Side-chain replacements in a minibinder against N-(5'-phosphoribosyl)anthranilate isomerase

The target is N-(5'-phosphoribosyl)anthranilate isomerase from Bacteroidota.

Target sequence: MKIKVCGMRDADNIRQLLALNPDYVGFIFYPPSLRYVGGDFPVEVSALVTGAKKVGVFVDADFADMREIIFHHKLDAVQLHGKETPGECWLHRSLGLTVIKAFAIDEQFDFSVLEPYVDAVDYFLFDTKTPQHGGSGVKFNWDILKNYNNAKPVFLSGGIGEDDVAAIRALTHLDIHAVDVNSRFEVSPGVKDVDKLKRFFDQIKQTSWDR

Starting binder sequence: MSIFDNFEFSEEAKEIARRLAKLKKVAFPSEEEQAEMDRLGEKLRETYTLEQINTILTPEELRELEK

Computed backbone of the complex, before any changes:
């Protein structure tokens, strides 16, 4: 199971994270986000990322602006977190990018909406949400994910914390490519608690056989 | 001088990029349009790196094709 750490922007924080050998590092190019990298995000900062794939996170962005950002930062993947269509996904993929299409998953989510995207993307990302209780600490019930047919491997996302490892491993019916972590591992928006991440990495990389 | 000025793209590559940009406007591409996008993308990737492909058309040219 791979690990994606999203919402990075600070050079020293990125250097600390890289010592943990993440599989993916996410940069948020969506100005309304508290974790937005900024309009003048330096190439020197994104270029620190070696040994991991660089993921640009976008929400309904102008295509030409996206291509410029992808080129400038040498992104390996795009995470499309808005209402981007299968055609948009298909185009990015046909040009050689890894495409991750994100969907907000609540207890009423209709998984049939994924069908037109299956051949257009490399992965889905399931952003699991707590209805009306987003800030309350109430955990989303992942049982709804049993309704997904595993047409594509997924990034499991949405409020994942260090105490969730056992629950994630119990999702044996779900083809989890990676876990995606962000806010639960922060000291402040855009600044990760690397010691907390290290404990999580150690648990995820550990198997019952390794003991 | 634009970062796009230092590399030559064939006329075929430019036509492929323009066609792909027009196909982007199709929200739910047909099986034929899907196959076309895959074929055209593969043609570009046979000759060019991902970094080069991102520079075939300028941002201005891409926005013009979206109109």
């Amino acid at each position: 199971m791979k690990i994606k750490v999203c919402g990075m922007r600070d050079a020293d924080n990125i250097r600390q994270l890289l010592a943990l050998n993440p599989d993916y590092v996410g940069f948020i190019f969506y100005p309304p986000s508290l974790r937005y990298v900024g309009g003048d995000f330096p190439v020197e900062v994104s270029a620190l990322v070696t040994g991991a794939k660089k993921v640009g996170v976008f929400v309904d962005a102008d295509f030409a602006d996206m291509r410029e950002i992808i080129f400038h930062h040498k992104l390996d993947a795009v995470q499309l977190h808005g209402k981007e269509t299968p055609g948009e996904c298909w185009l990015h993929r046909s040009l050689g990018l890894t495409v991750i299409k994100a969907f907000a998953i609540d207890e009423q989510f209709d998984f049939s909406v994924l069908e037109p995207y299956v051949d257009a993307v490399d992965y889905f990302l399931f952003d699991t949400k707590t209805p009306q209780h987003g800030g309350s600490g109430v955990k989303f019930n992942w049982d709804i994910l049993k309704n997904y047919n595993n047409a594509k491997p997924v990034f499991l996302s949405g409020g994942i914390g260090e105490d969730d490892v056992a629950a994630i491993r119990a999702l044996t019916h779900l083809d989890i490519h990676a876990v995606d972590v962000n806010s639960r591992f922060e000291v402040s928006p855009g600044v990760k608690d690397v010691d907390k991440l290290k404990r999580f990495f150690d648990q995820i990389k550990q198997t019952s056989w390794d003991r | 001088m634009s970062i796009f000025d230092n590399f030559e793209f064939s006329e075929e590559a430019k036509e492929i990029a323009r066609r792909l940009a027009k196909l982007k406007k199709v929200a739910f591409p047909s099986e034929e349009e899907q196959a076309e996008m895959d074929r055209l993308g593969e043609k570009l990737r046979e000759t060019y790196t991902l970094e080069q492909i991102n520079t075939i058309l300028t941002p201005e040219e891409l926005r013009e094709l979206e109109k």

All structures and outcomes described here are computed predictions, and none comes from a laboratory measurement.

The first round makes the replacement F4Y in the binder's N-terminal loop, where F4 has no consistent contact with the target. Predicted binding is greatly improved, and F4Y is carried forward. Y4 rests against target E68 and hydrogen bonds to it, while binder I3 gains contact with target H72. Tyrosine differs from phenylalanine only by a hydroxyl, which probably anchors the loop by giving the glutamate a hydrogen bond donor.

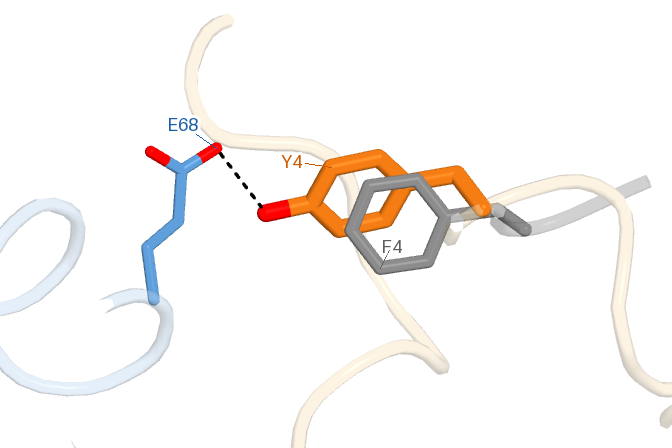
F4Y beside target E68, with the old side chain in gray, the new one in orange and the target in blue. Dashes in these pictures mark polar contacts in a single prediction; a bond that most other predictions lack is treated as absent in the text.

Next comes M37T in the binder's second helix, where M37 lies against target W90. The variant is inferior by the score to the best design so far, so methionine stays. T37 still touches W90, but a short, polar side chain probably covers the broad indole ring less well, and threonine is also less suited to a helix.

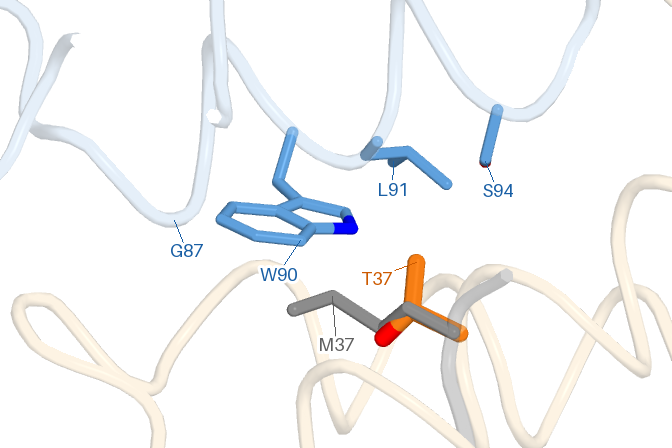
M37T with target G87, W90, L91 and S94.

Further along that helix, R45V replaces an arginine that hydrogen bonds to the backbone of target S94 and leans on L95. Predicted binding is sharply reduced, and the replacement is dropped. The variant cannot be placed reliably on the target, so its contacts are unknown. Valine has neither arginine's reach nor its side-chain donors, a plausible cause of the loss.

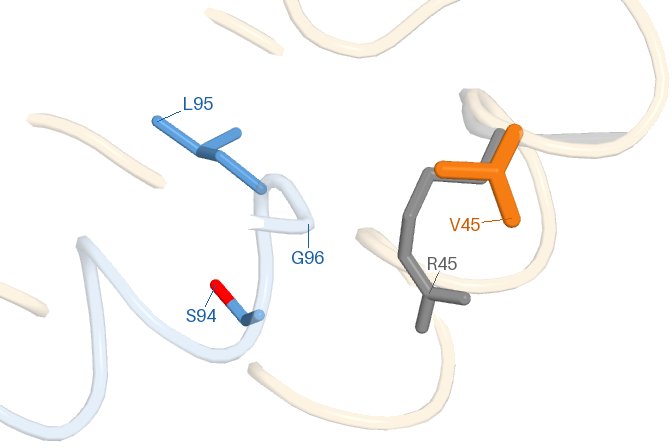
R45V overlaid on the earlier design's pose, with target S94, L95 and G96.

A27H changes the loop between the binder's first two helices. A27 sits against target T85 and forms a backbone-to-backbone hydrogen bond with G87. The replacement is predicted to destabilize the complex and is not kept. H27 preserves both interactions, so the contacts do not explain the result, though a ring may be awkward where the two backbones come so close.

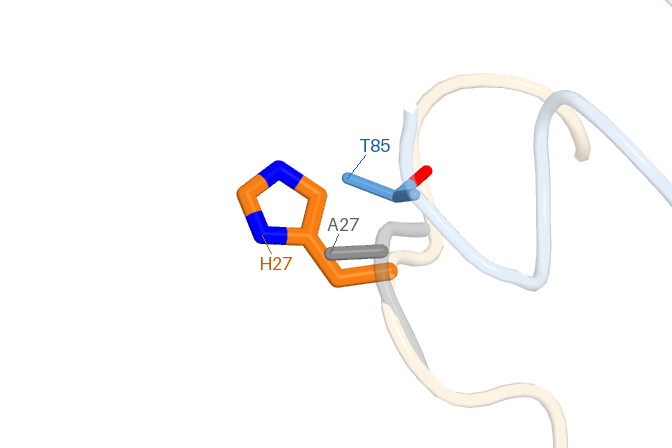
A27H next to target T85.

Back in the N-terminal loop, N6M replaces an asparagine that only grazes target F71. Predicted binding is improved, and N6M joins F4Y in the best design so far. M6 now settles against F71. A flexible, nonpolar side chain probably suits this aromatic surface better than a short amide that prefers water.

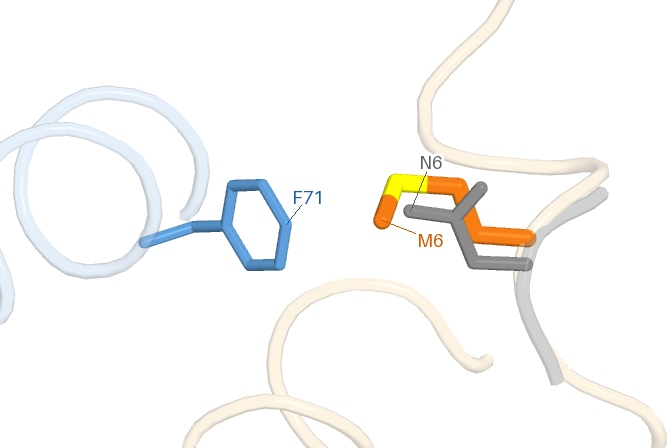
N6M next to target F71.

The sixth round tries M37F, with binder M37 now touching both W90 and L91 of the target. This variant is far inferior by the score and is set aside. No dependable bound arrangement emerges. A rigid ring may be harder to fit than flexible methionine in this particular version of the binder, but there are no contacts to confirm that.

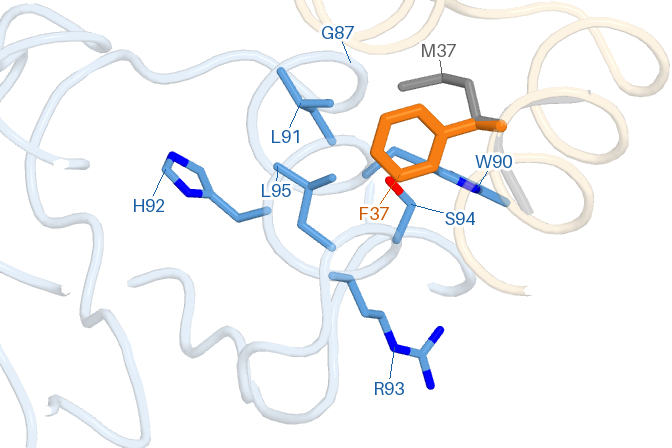
M37F overlaid on the earlier design's pose, with target G87, W90, L91, H92, R93, S94 and L95.

I3L swaps one isomer for another at a binder position that contacts target F71 and H72. It is predicted to destabilize the complex strongly, and isoleucine is retained. L3 keeps F71 but loses H72, and binder N54 loses a contact with target I70. Since the two side chains match in size, the position of the branch seems to matter for seating the loop.

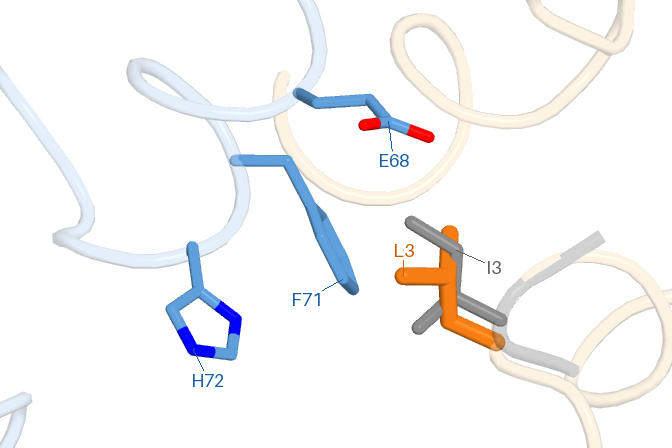
I3L with target E68, F71 and H72.

In the binder's first helix, A21I enlarges an alanine that makes no lasting contact with the target. The result is superior by the score, and A21I is carried forward with F4Y and N6M. I21 reaches target F63, and binder P29 gains contact with target P86. The larger hydrophobic side chain likely fills space beside the phenyl ring that alanine leaves open.

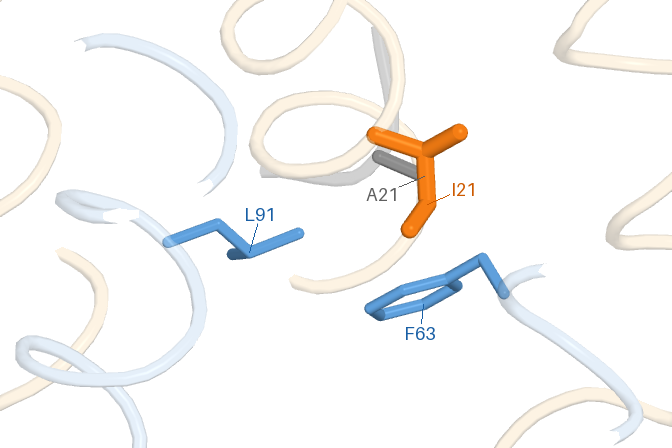
A21I with target F63 and L91.

The ninth round combines two replacements, E51G/E66R. E51, in the binder's third helix, lies against target F71 and forms a salt bridge with K74, while E66, in the fourth, merely brushes target F63. Predicted binding is greatly reduced, and neither is kept. The variant has no trustworthy placement on the target. Losing a salt bridge and putting glycine in a helix are plausible costs, but their effect cannot be separated from that of the charge reversal at position 66.

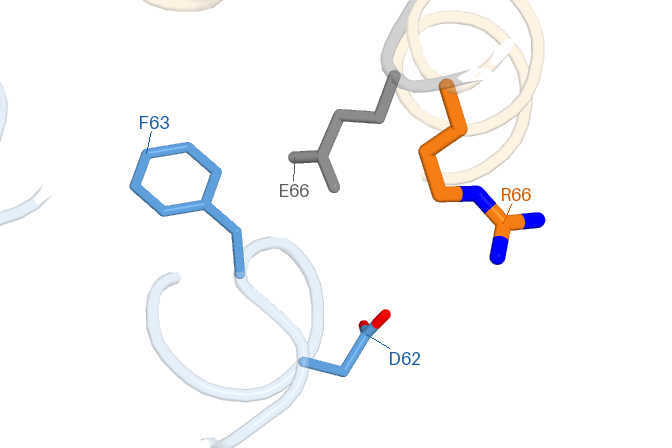
E66R overlaid on the earlier design's pose, with target D62 and F63.

L50Y alters a leucine in the binder's third helix that rests on target L97. By the score it is inferior to the best design so far, and leucine stays. Y50 keeps L97, adds target I70 and hydrogen bonds to the backbone of target L75, while binder I3 picks up target H72. These gains do not account for the outcome. Fitting a large ring and taking its hydroxyl out of water may cost more than the new contacts return.

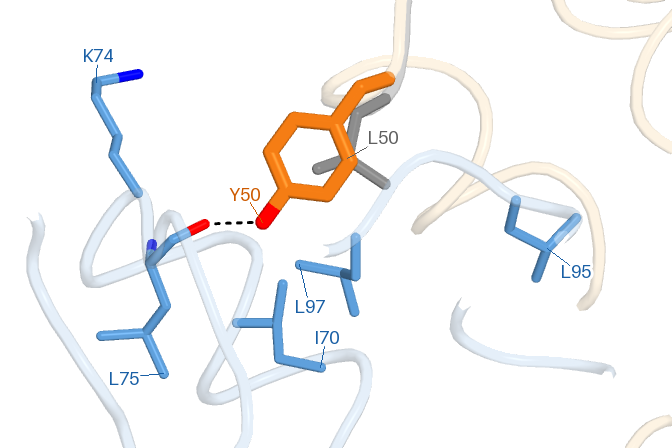
L50Y with target I70, K74, L75, L95 and L97.

F28L/P29H changes adjacent loop residues of the binder. F28 contacts target P86 and P116, and P29 contacts target P86 and G87. The pair is predicted to destabilize the complex severely and is discarded. L28 has no stable partner, H29 only skims G87, and binder A27 loses both its T85 contact and its hydrogen bond to G87. Aromatic packing against prolines and a stiff backbone probably help hold this loop in place, though the round does not show which matters more.

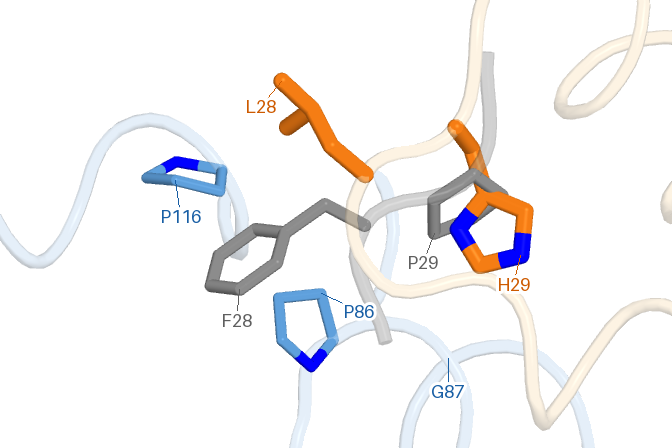
F28L/P29H with target P86, G87 and P116.

M37Y/R45W puts two aromatic residues in the binder's second helix, replacing the methionine on target W90 and L91 and the arginine that engages target S94 and L95. Predicted binding is much reduced, so the best design so far stands. The modelled complex is too uncertain for contacts to be read. Tryptophan may fail to reproduce arginine's bond to the target backbone, but either replacement could be responsible.

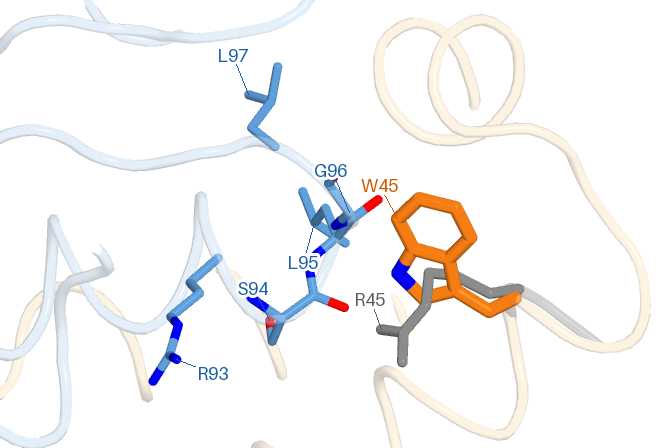
R45W overlaid on the earlier design's pose, with target R93, S94, L95, G96 and L97.

A27L returns to the binder alanine that touches target T85 and bonds through its backbone to G87. The variant is far inferior by the score and is not adopted. L27 still meets T85, but the hydrogen bond is gone, and binder P29 comes away from target P86. As with histidine, added bulk probably disturbs the close fit of the loop.

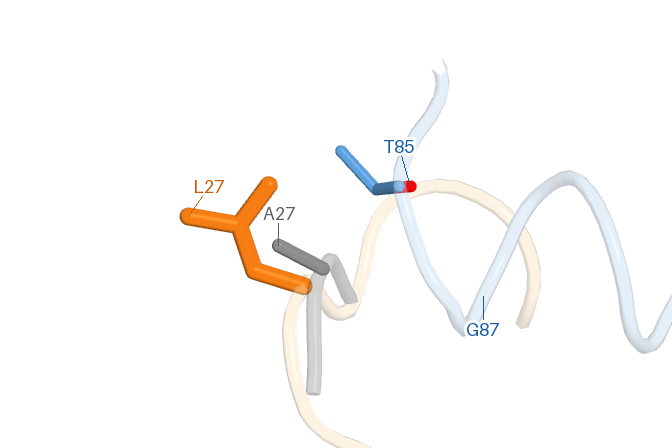
A27L with target T85 and G87.

R45Y places tyrosine where the binder's arginine bonds to the backbone of target S94 and lies along L95. This is predicted to destabilize the complex greatly, and arginine remains. No convincing binding mode is found. With valine and tyrosine each faring badly alone, the position appears to need a long, flexible donor that can reach the backbone near the end of the target helix.

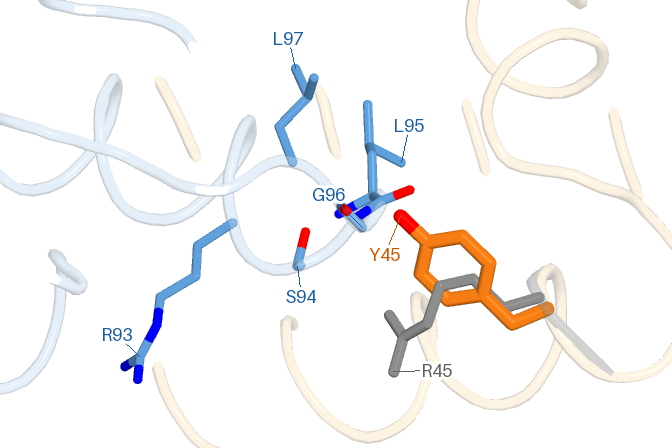
R45Y overlaid on the earlier design's pose, with target R93, S94, L95, G96 and L97.

The fifteenth round tests A27Y, again at the binder alanine that meets target T85 and G87. Predicted binding is strongly reduced, and alanine is kept. Y27 retains the T85 contact and the backbone bond and also touches target P86, but binder P29 loses its own contact with P86. Histidine, leucine and tyrosine all do worse than alanine despite their different chemistry, which points to size as the problem.

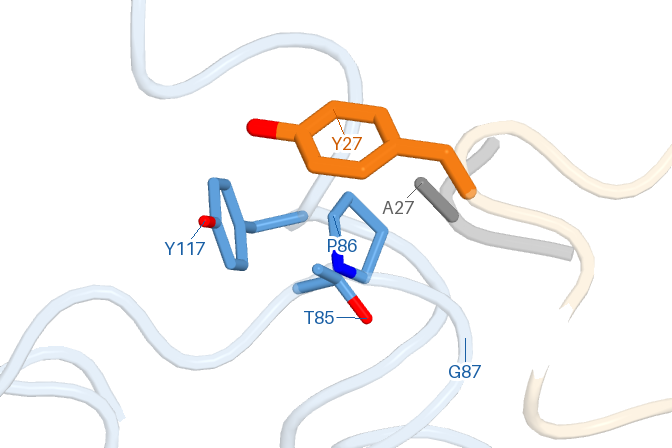
A27Y with target T85, P86, G87 and Y117.

N54V replaces an asparagine in the binder's third helix that sits against target F71. Predicted binding is essentially unchanged, and the replacement is not carried forward. V54 touches target R67 as well as F71 and makes a backbone hydrogen bond with R67. Binder Y4 also gains packing and a hydrogen bond with R67. Meanwhile binder L20 shifts from target L91 to S94, binder K24 leaves target F63, and binder R63 loses its salt bridge to target D62. The gains and losses may roughly cancel.

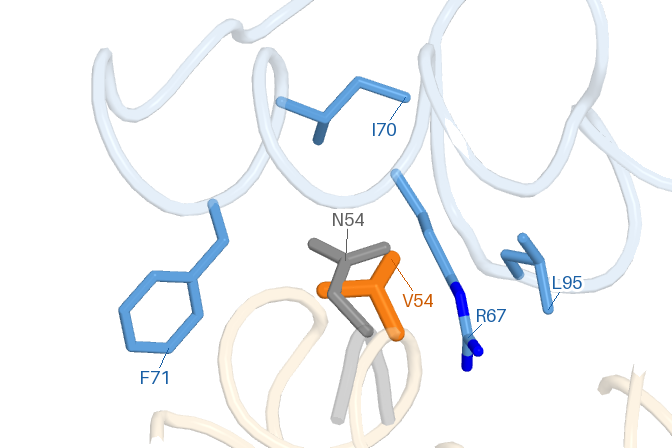
N54V with target R67, I70, F71 and L95.

M37I/E51P replaces the binder methionine that lies on target W90 and L91, along with the binder glutamate that touches target F71 and pairs with K74. Predicted binding is drastically reduced, and both replacements are dropped. The variant finds no reliable position on the target. Proline cannot form the salt bridge and may distort the third helix, while branched isoleucine may fit less well than methionine, but the two effects cannot be told apart.

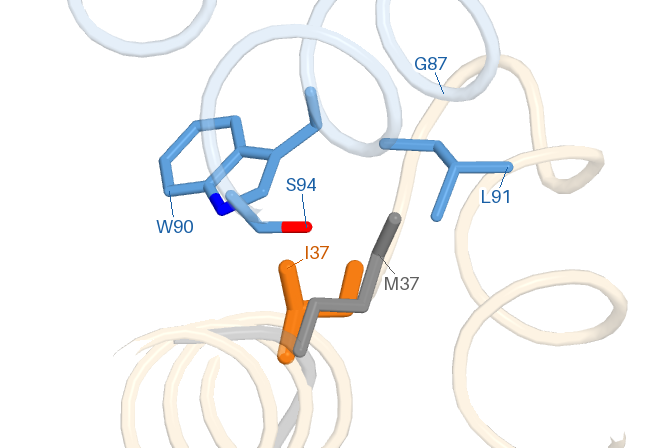
M37I overlaid on the earlier design's pose, with target G87, W90, L91 and S94.

M37F/N54L changes both the binder methionine on target W90 and L91 and the binder asparagine on target F71. The pair is predicted to stabilize the complex, and both replacements are kept. F37 covers W90 and L91, while L54 lies against target R67, I70 and F71 and forms a backbone hydrogen bond with R67. Binder Y4 adds packing and a hydrogen bond with R67, and binder I21 reaches L91. In exchange, binder L20 leaves L91, binder K24 leaves target F63, and binder D38 loses its hydrogen bond to W90.

Leucine plausibly suits the nonpolar patch at I70 and F71 better than asparagine does, but N54L is never tested alone, so the credit belongs to the pair. M37F by itself is far inferior by the score in the sixth round, in a binder lacking both I21 and L54, which suggests that its effect depends on the surrounding sequence.

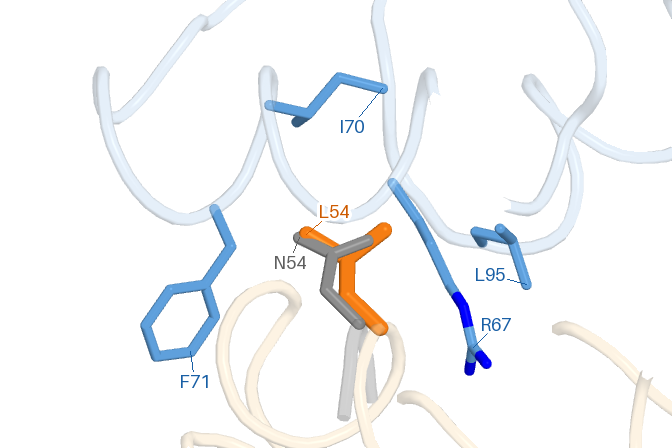
N54L with target R67, I70, F71 and L95.

The best design overall carries F4Y/N6M/A21I/M37F/N54L. It is far superior by the score to the starting binder, and its interface is modelled with confidence.

Final binder sequence: MSIYDMFEFSEEAKEIARRLIKLKKVAFPSEEEQAEFDRLGEKLRETYTLEQILTILTPEELRELEK

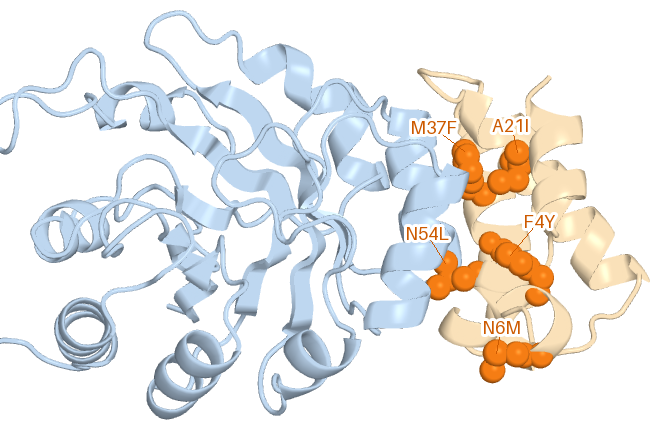
The whole final complex, with the target in pale blue, the binder in pale orange and the side chains that differ from the start as orange spheres.

Against this target, the predictions favor a binder that covers the exposed aromatic residues with well-fitted nonpolar side chains. Target F71 takes isoleucine at binder position 3 and methionine at 6, and target F63 takes isoleucine at 21. Target W90 and L91 take methionine at 37, or phenylalanine in the design that also has I21 and places L54 against target I70 and F71.

The predictions also favor a few polar anchors around this packing: tyrosine at 4 for target R67 and E68, arginine at 45 for the backbone of target S94, and probably glutamate at 51 for target K74. The loop facing target T85 to G87 does best with a small alanine at 27 followed by F28 and P29, although those two, like E51, are tested only in double replacements.

The changes to avoid, by these predictions, are bulk at 27, a short polar residue at 37, loss of the arginine at 45, tyrosine at 50 and even the modest switch to leucine at 3. As L50Y shows, extra contacts alone do not ensure better predicted binding.